Computational notebook: a minibinder against a sushi domain-containing protein

The target is Sushi domain-containing protein from Durocryptodira, possibly one domain of the full chain.

Target sequence: YKKYWNGILPPPKKRCPHPPDIDLAEIVRGEKAEYQEGDVVQYRCYPGYTLVGPEKITCSGEKWTPPPKCLGTGEKCGRPPTIENGDITTFSLKEYAFGSSVEYRCQHYYIIEGERKSYCYNGIWTKAPVCLGKKNIQ
Starting binder sequence: SLSPPDRARSEMLQRIAVRILAQPPGRPGERARIERVIRKMNKVMQRVGPAIRRALDRLRQQLIARANQ

The two are predicted to dock like this:
């Protein structure tokens, strides 16, 4: 039907898309096949993660109110391991949250061996790579 | 090289899949929900080891079968 809203019937309810997918979270209440004005959904973070922001969001004006984020609650790490003839690609911080990563790059003429990324897991960085000198020929 | 977030994602996707499969089939929106879960499974399966990948794949196949009922 292509009839105007004309005061006899309420206007069609405005619909929202499916709620945002929140990384490391699930919807624990209010999940539906379709959503309309006034509907509420509630998120919960996975075990080991803490919710930052509102746990509930509301469908209003065909949009959801701003959703929360889930951040790791595991033990922070200190500075990443140093390696010979290479370094991390980003500015080194004093502390990194649980689940953070850094990526290494070797100096010119060195070849990376091992995992290029190291991850913070409960206060401990995963093993850093090694930079091997194979290109010393002038 | 199983990152802590990928461990958490894989564990929760398995629990979510089990919950879906435990429900009566044919609920409104079930197919769309299954498809969203499968997309997340496909992403994490690229980043996990063989044992976790196989466990996710077994549940993924059951979800595909459920969605096609």
């Amino acid at each position: 039907y292509k009839k105007y809203w004309n005061g006899i019937l309420p206007p069609p309810k405005k619909r929202c898309p499916h709620p945002p997918d929140i990384d490391l979270a699930e919807i624990v209440r209010g999940e539906k096949a379709e959503y309309q004005e006034g509907d509420v959904v509630q998120y919960r973070c996975y075990p080991g993660y803490t919710l930052v922001g509102p746990e509930k969001i509301t469908c209003s004006g065909e949009k959801w109110t701003p959703p929360p984020k889930c951040l790791g609650t595991g033990e922070k790490c200190g500075r990443p391991p140093t390696i010979e003839n290479g370094d991390i690609t980003t500015f080194s911080l004093k502390e990194y949250a649980f689940g953070s990563s850094v990526e290494y790059r070797c100096q010119h003429y060195y070849i990376i061996e091992g995992e290029r990324k190291s991850y913070c897991y409960n206060g401990i960085w995963t093993k850093a790579p090694v930079c091997l000198g194979k290109k010393n020929i002038q | 090289s199983l990152s802590p977030p990928d461990r958490a994602r894989s564990e929760m996707l398995q629990r979510i899949a089990v919950r879906i499969l435990a429900q009566p089939p044919g609920r409104p929106g079930e197919r769309a929900r299954i498809e969203r879960v499968i997309r997340k499974m496909n992403k994490v399966m690229q980043r996990v080891g063989p044992a976790i990948r196989r466990a996710l794949d077994r549940l993924r196949q059951q979800l595909i079968a459920r969605a096609n009922q």

Nothing here is measured in a laboratory: the structures are computed, and each effect is called from how a structure prediction model rates the interface.

Step 1. The substitutions are Arg36Ile and Lys40Leu, both on the binder's helix 2. In the starting design, which is the first current lead, Arg36 hydrogen-bonds to and packs against target His18 and forms a salt bridge with target Glu31. Lys40 forms a salt bridge with target Asp21. The Arg36Ile, Lys40Leu variant of the binder is predicted to lose a great deal of affinity. The model finds no placement it trusts, so no new contacts can be read. A likely reason is that two positive charges facing acidic residues are gone. The lead stays unchanged.

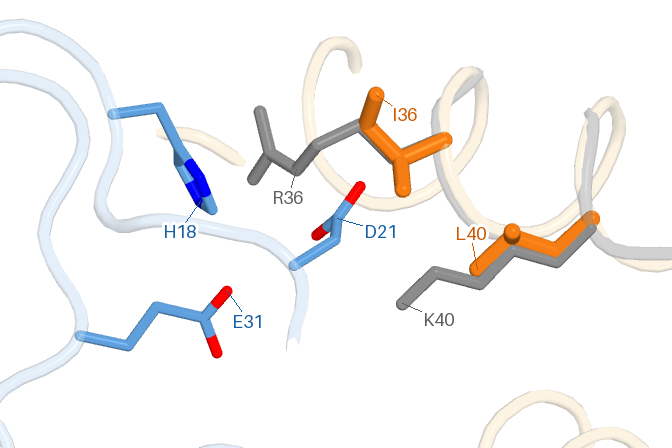
Close-up of Arg36Ile and Lys40Leu laid onto the starting design's pose, with old side chains gray, new ones orange, and target His18, Asp21 and Glu31 blue. Each close-up shows one of several predicted models, with close polar atoms joined by dashes; the text follows the consensus of the predictions, so the two can differ.

Step 2. Arg36Ile is now paired with Lys40Tyr. The lead's Arg36 still engages target His18 and Glu31, and its Lys40 still pairs with target Asp21. The Arg36Ile, Lys40Tyr change is predicted to hurt binding badly. Again the pose is too uncertain to interpret. Tyrosine is polar and aromatic but carries no positive charge, which probably leaves Asp21 without its partner. The lead is kept.

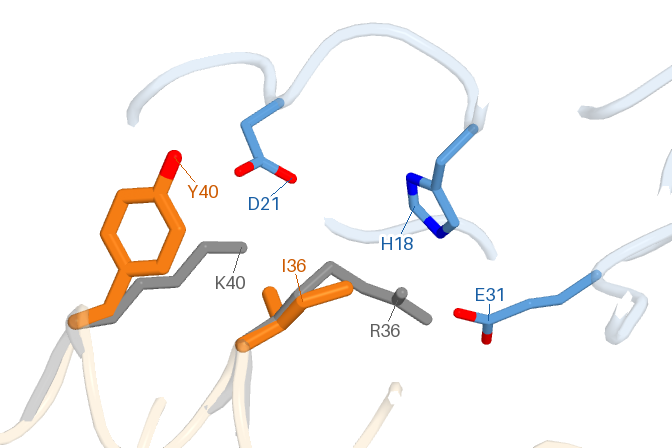
Close-up of Arg36Ile and Lys40Tyr laid onto the starting design's pose, near target His18, Asp21 and Glu31.

Step 3. The substitutions are Pro5Val, on helix 1, and Arg36Pro, on helix 2. Pro5 packs against target Gly99, while Arg36 makes its contacts with target His18 and Glu31. With Pro5Val and Arg36Pro, this binder is predicted to grip the target far worse. No dependable interface remains to inspect. Proline at 36 cannot supply the charge that pairs with Glu31, a plausible cause, though Val5 may contribute. The lead does not change.

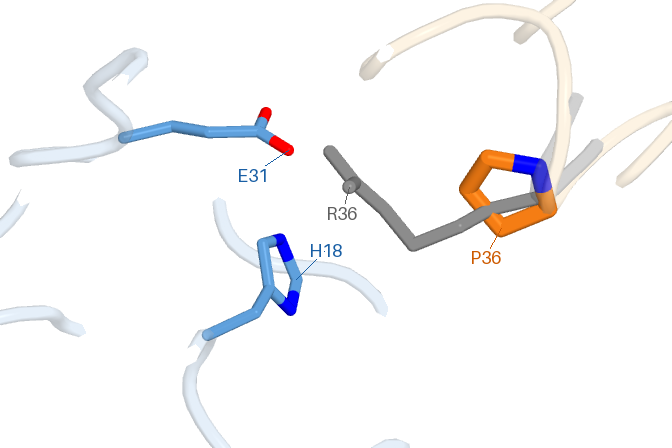
Close-up of Arg36Pro laid onto the starting design's pose, near target His18 and Glu31.

Step 4. Two helix 1 substitutions come together: Ile16Met and Arg19Phe. Ile16 makes only light contact with target Glu26 and Tyr46; Arg19 forms a salt bridge with target Glu26. Binding strength for the Ile16Met, Arg19Phe variant seems, by prediction, far lower than for the current lead. The modelled complex is not firm enough to give contacts. Phenylalanine is nonpolar and cannot pair with Glu26, which may explain much of the drop. The lead carries on as before.

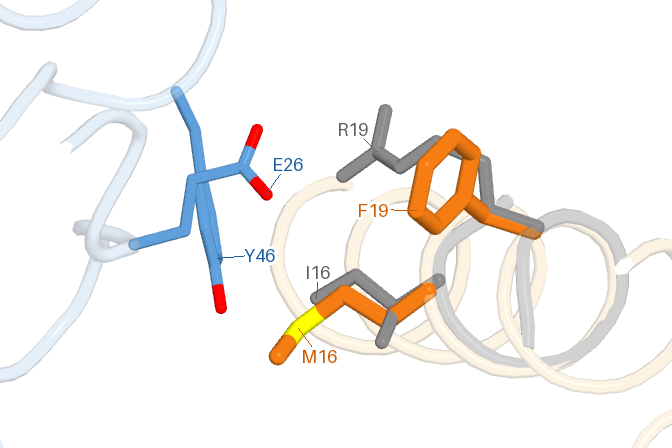
Close-up of Ile16Met and Arg19Phe laid onto the starting design's pose, near target Glu26 and Tyr46.

Step 5. Arg19Tyr on helix 1 is combined with Arg36Asn on helix 2. Arg19 holds its salt bridge to target Glu26, and Arg36 contacts target His18 and Glu31. Computed scoring of Arg19Tyr with Arg36Asn against the target places it far below the current lead. The binder's position becomes unreliable. Both replacements are polar but uncharged, so the likely loss is of two charge pairs at once. Neither substitution is adopted.

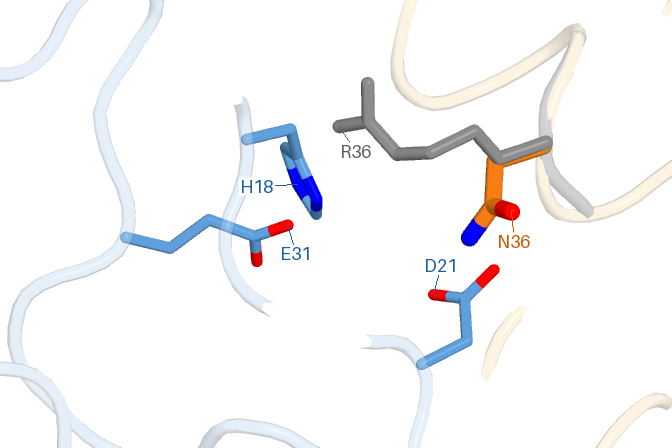
Close-up of Arg36Asn laid onto the starting design's pose, near target His18, Asp21 and Glu31.

Step 6. The substitutions are Pro4Tyr, near the start of helix 1, and Lys40Asn, on helix 2. Pro4 packs against target Phe98 and Tyr121; Lys40 pairs with target Asp21. The Pro4Tyr, Lys40Asn variant is predicted to lose affinity heavily. No trustworthy contacts emerge. Asparagine lacks the charge to pair with Asp21, one probable factor, and the effect of the larger Tyr4 cannot be separated from it. The lead stands.

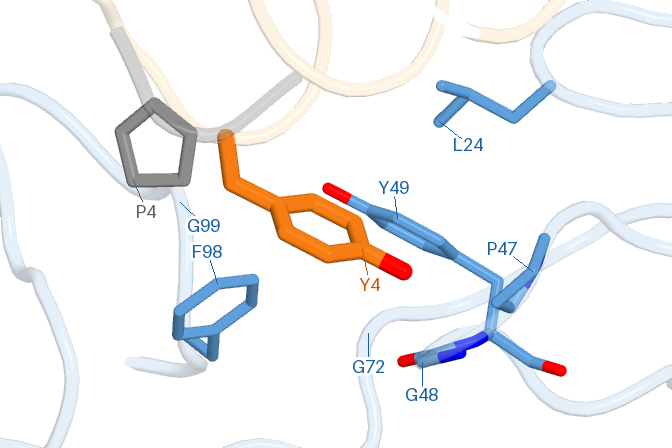
Close-up of Pro4Tyr laid onto the starting design's pose, near target Leu24, Tyr49, Phe98 and Gly99.

Step 7. Pro5Leu and Arg9Met both fall on helix 1. Pro5 packs against target Gly99. Arg9 forms a salt bridge with target Asp23 and packs against target Leu24. The Pro5Leu, Arg9Met change is expected to hurt binding severely. The model cannot settle the complex. Methionine could still offer a nonpolar surface to Leu24 but has no charge for Asp23, which may matter here. The lead remains in place.

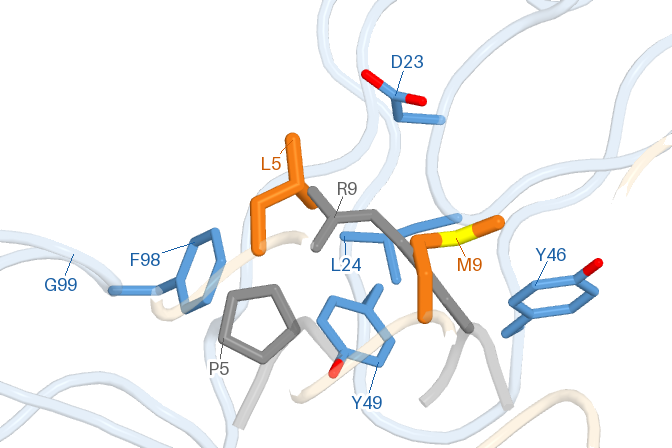
Close-up of Pro5Leu and Arg9Met, near target Asp23, Leu24, Tyr49 and Gly99.

Step 8. Ser3Ala, in the loop before helix 1, joins Arg36Gln on helix 2. Ser3 packs against target Tyr119, and Arg36 contacts target His18 and Glu31. With Ser3Ala and Arg36Gln, this binder is predicted to grip the target much worse. The new arrangement cannot be read with confidence. Glutamine is long and polar but neutral, suggesting that polarity without charge is not enough near Glu31. The lead is retained.

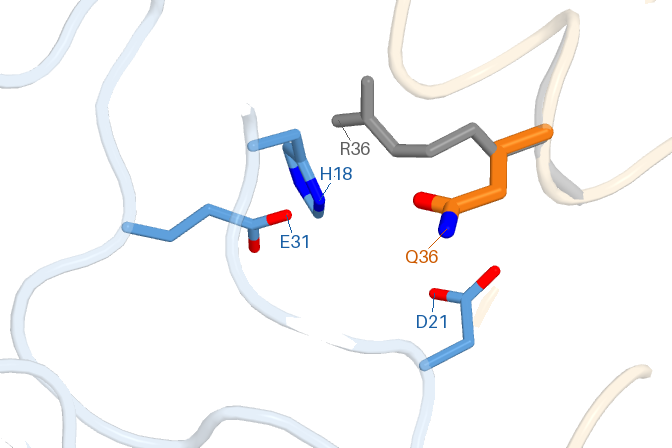
Close-up of Arg36Gln laid onto the starting design's pose, near target His18, Asp21 and Glu31.

Step 9. The helix 1 substitutions are Pro4Val and Met12Asp. Pro4 packs against target Phe98 and Tyr121, and Met12 packs against target Tyr46 and Pro47. Predicted binding strength for the Pro4Val, Met12Asp variant seems far lower than for the current lead. No stable set of contacts is available. Aspartate is short and charged where a long nonpolar side chain had been, an unsuitable swap beside Tyr46 and Pro47, by inference. Both substitutions are dropped.

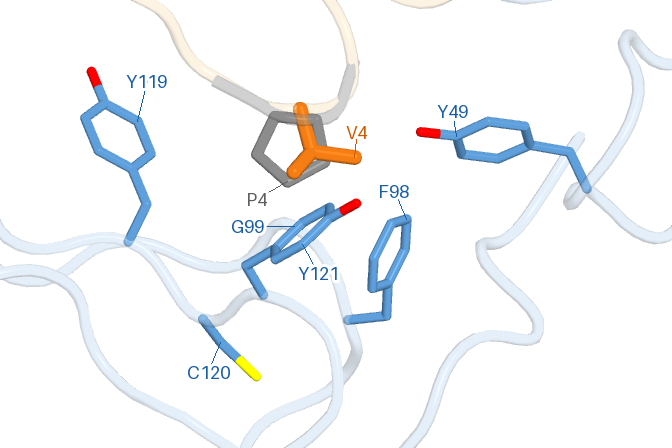
Close-up of Pro4Val laid onto the starting design's pose, near target Phe98, Gly99, Tyr119 and Tyr121.

Step 10. The same two positions become Pro4Lys and Met12Val. In the lead, Pro4 still lies against target Phe98 and Tyr121, and Met12 against target Tyr46 and Pro47. Scoring of Pro4Lys with Met12Val against the target places it far below the current lead, as a prediction. The pose is again in doubt. Valine is nonpolar but smaller than methionine, so it may cover less of Tyr46 and Pro47. The lead is unaltered.

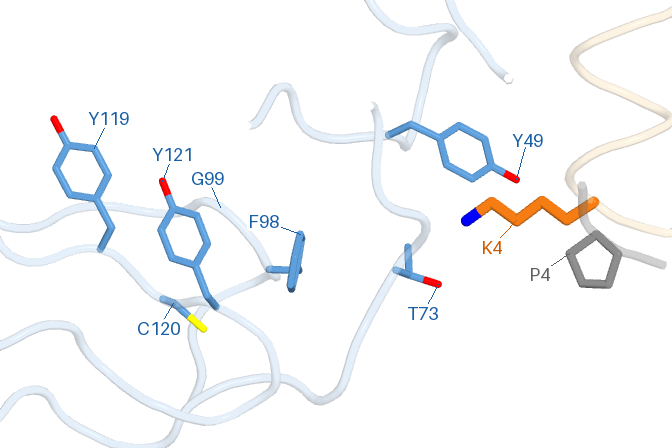
Close-up of Pro4Lys, near target Tyr49, Phe98, Gly99 and Tyr121.

Step 11. Arg9Leu on helix 1 meets Arg33Leu on helix 2. Arg9 pairs with target Asp23 and packs against target Leu24; Arg33 forms a salt bridge with target Glu31. The Arg9Leu, Arg33Leu variant is predicted to lose affinity by a wide margin. The complex can no longer be placed reliably. Leucine is uncharged, so both acidic target residues probably lose a partner. The lead goes forward as it is.

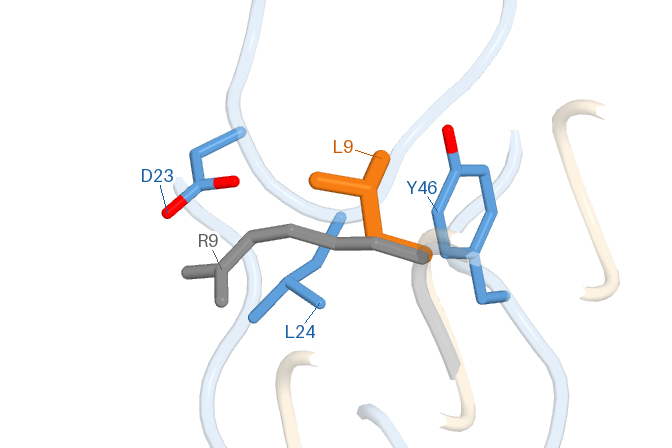
Close-up of Arg9Leu laid onto the starting design's pose, near target Asp23, Leu24 and Tyr46.

Step 12. The substitutions are Arg15Gln, on helix 1, and Ala51Glu, on helix 3. Arg15 only grazes target Pro47, and Ala51 has no steady contact with the target. The Arg15Gln, Ala51Glu change is predicted to help binding greatly. Neither new residue holds a steady target contact. Elsewhere, Arg36 and Arg39 gain salt bridges with target Asp21, and Lys40 trades its pairing with Asp21 for a hydrogen bond to the backbone of target Ile22. Arg36 also gives up its contacts with His18. These shifts accompany the gain, but the contacts do not show how the substitutions cause it. Both are carried forward in a new current lead.

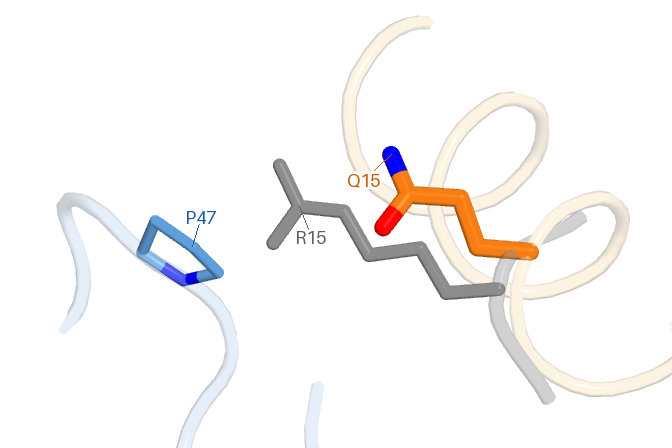
Close-up of Arg15Gln, near target Pro47.

Step 13. Arg7Met on helix 1 is tried with Ala32Gln on helix 2. In the new lead, Arg7 lightly touches target Tyr121, and Ala32 lies at the edge of target His18, Glu31 and Lys32. With Arg7Met and Ala32Gln, this binder is predicted to grip the target worse. Met7 has no steady contact, Gln32 packs against target Ala33, and the salt bridge between Arg36 and target Asp21 disappears. Losing that charge pair may outweigh the added packing. The lead from step 12 stays.

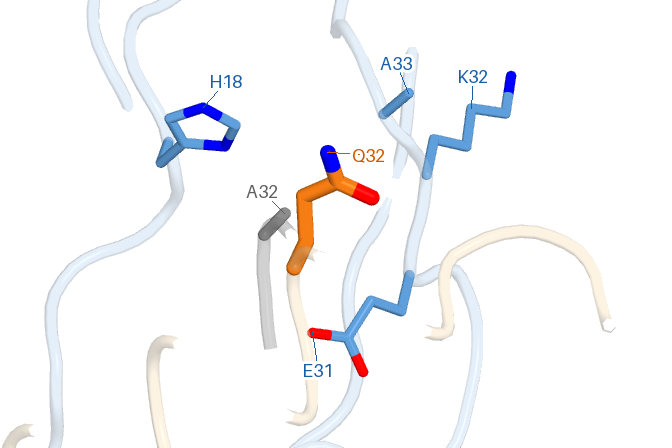
Close-up of Ala32Gln, near target His18, Glu31, Lys32 and Ala33.

Step 14. The substitutions are Ala8Leu, on helix 1, and Arg36Met, on helix 2. Ala8 packs against target Tyr49. Arg36 now packs against target Asp21 and forms salt bridges with both Asp21 and Glu31. Modelled binding strength for the Ala8Leu, Arg36Met variant seems far lower than for the current lead. No contacts can be assigned with confidence. Methionine has length but no charge for the two acids, a likely contributor, while the bulkier Leu8 remains a possible second one. The lead holds.

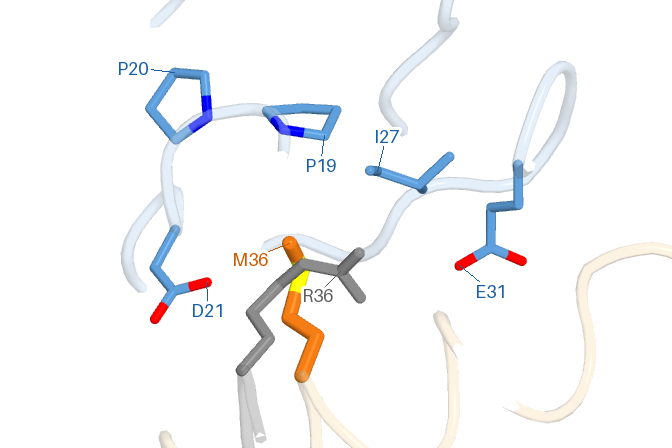
Close-up of Arg36Met, near target Asp21, Ile27 and Glu31.

Step 15. Arg9Lys on helix 1 is paired with Ala32Val on helix 2. Arg9 pairs with target Asp23 and packs against target Leu24; Ala32 lightly touches target His18, Glu31 and Lys32. Scoring of Arg9Lys with Ala32Val against the target places it, by prediction, far below the current lead. The binding pose is lost to the model. Lysine keeps the positive charge, so charge loss cannot be the explanation, and the contacts do not say which substitution is responsible. Neither is kept.

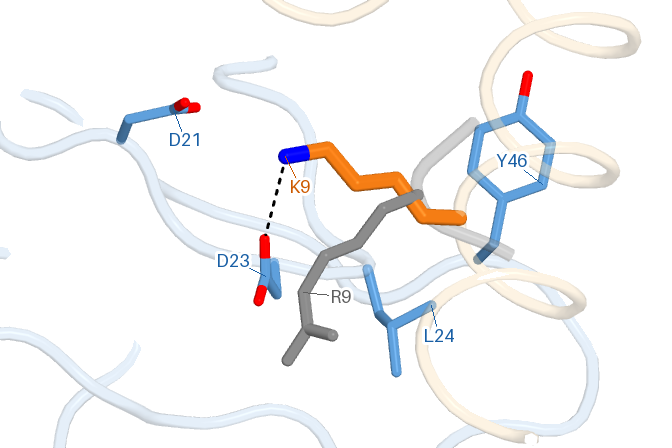
Close-up of Arg9Lys, near target Asp21, Asp23, Leu24 and Tyr46.

Step 16. The substitutions are Pro5Ala, on helix 1, and Gly29Ala, in the loop before helix 2. In this lead, Pro5 lightly touches target Leu24 and Tyr49, and Gly29 does the same with target Glu31, Lys32 and Ala33. The Pro5Ala, Gly29Ala variant is predicted to gain affinity. Ala5 keeps the same light touches, while Ala29 now packs against Glu31 and Lys32. The small side chain that glycine lacks may add this contact, though the pair was not tested separately. Both substitutions join the lead.

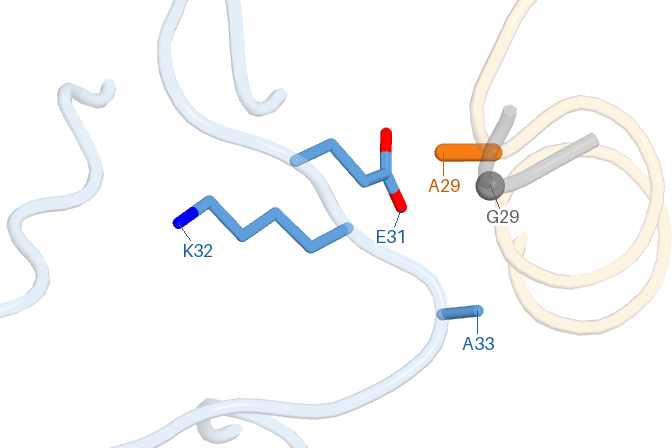
Close-up of Gly29Ala, near target Glu31, Lys32 and Ala33.

The best design overall is therefore the one from step 16, carrying Pro5Ala, Arg15Gln, Gly29Ala and Ala51Glu, and it is predicted to bind far better than the starting design.

Final binder sequence: SLSPADRARSEMLQQIAVRILAQPPGRPAERARIERVIRKMNKVMQRVGPEIRRALDRLRQQLIARANQ

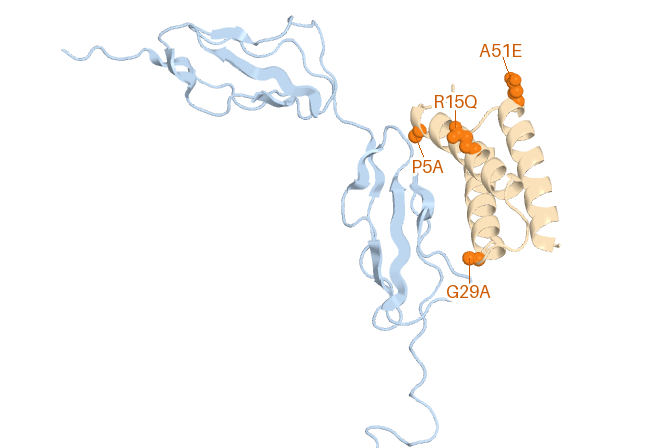
The whole final complex, with the target pale blue, the binder pale orange, and the side chains that differ from the start shown as orange spheres.

What this target wants from a binder, as far as the predictions go, is positive charge set around an acidic patch. In the final model, binder Arg9 pairs with target Asp23, Arg19 with Glu26, Arg33 with Glu31, Arg36 with Asp21 and Glu31, and Arg39 with Asp21. Lys40 hydrogen-bonds to the backbone of target Ile22 and Ala25. The predictions favor keeping these residues. Every uncharged replacement tried at 9, 19, 33, 36 or 40 fares far worse, though always alongside a second substitution. At 9, lysine also falls short in company with Ala32Val, so charge alone may not suffice there.

Between the charges, the predictions favor a long nonpolar side chain at 12, against target Tyr46 and Pro47, and small residues at 8, beside target Tyr49, and at 29, beside target Glu31 and Lys32. At 5, alanine is tolerated within an improved pair, whereas valine and leucine appear only in failing ones. Position 32 is best left as alanine on present evidence. The gain with Arg15Gln and Ala51Glu suggests that residues with little or no target contact can still matter, for reasons the contacts leave open.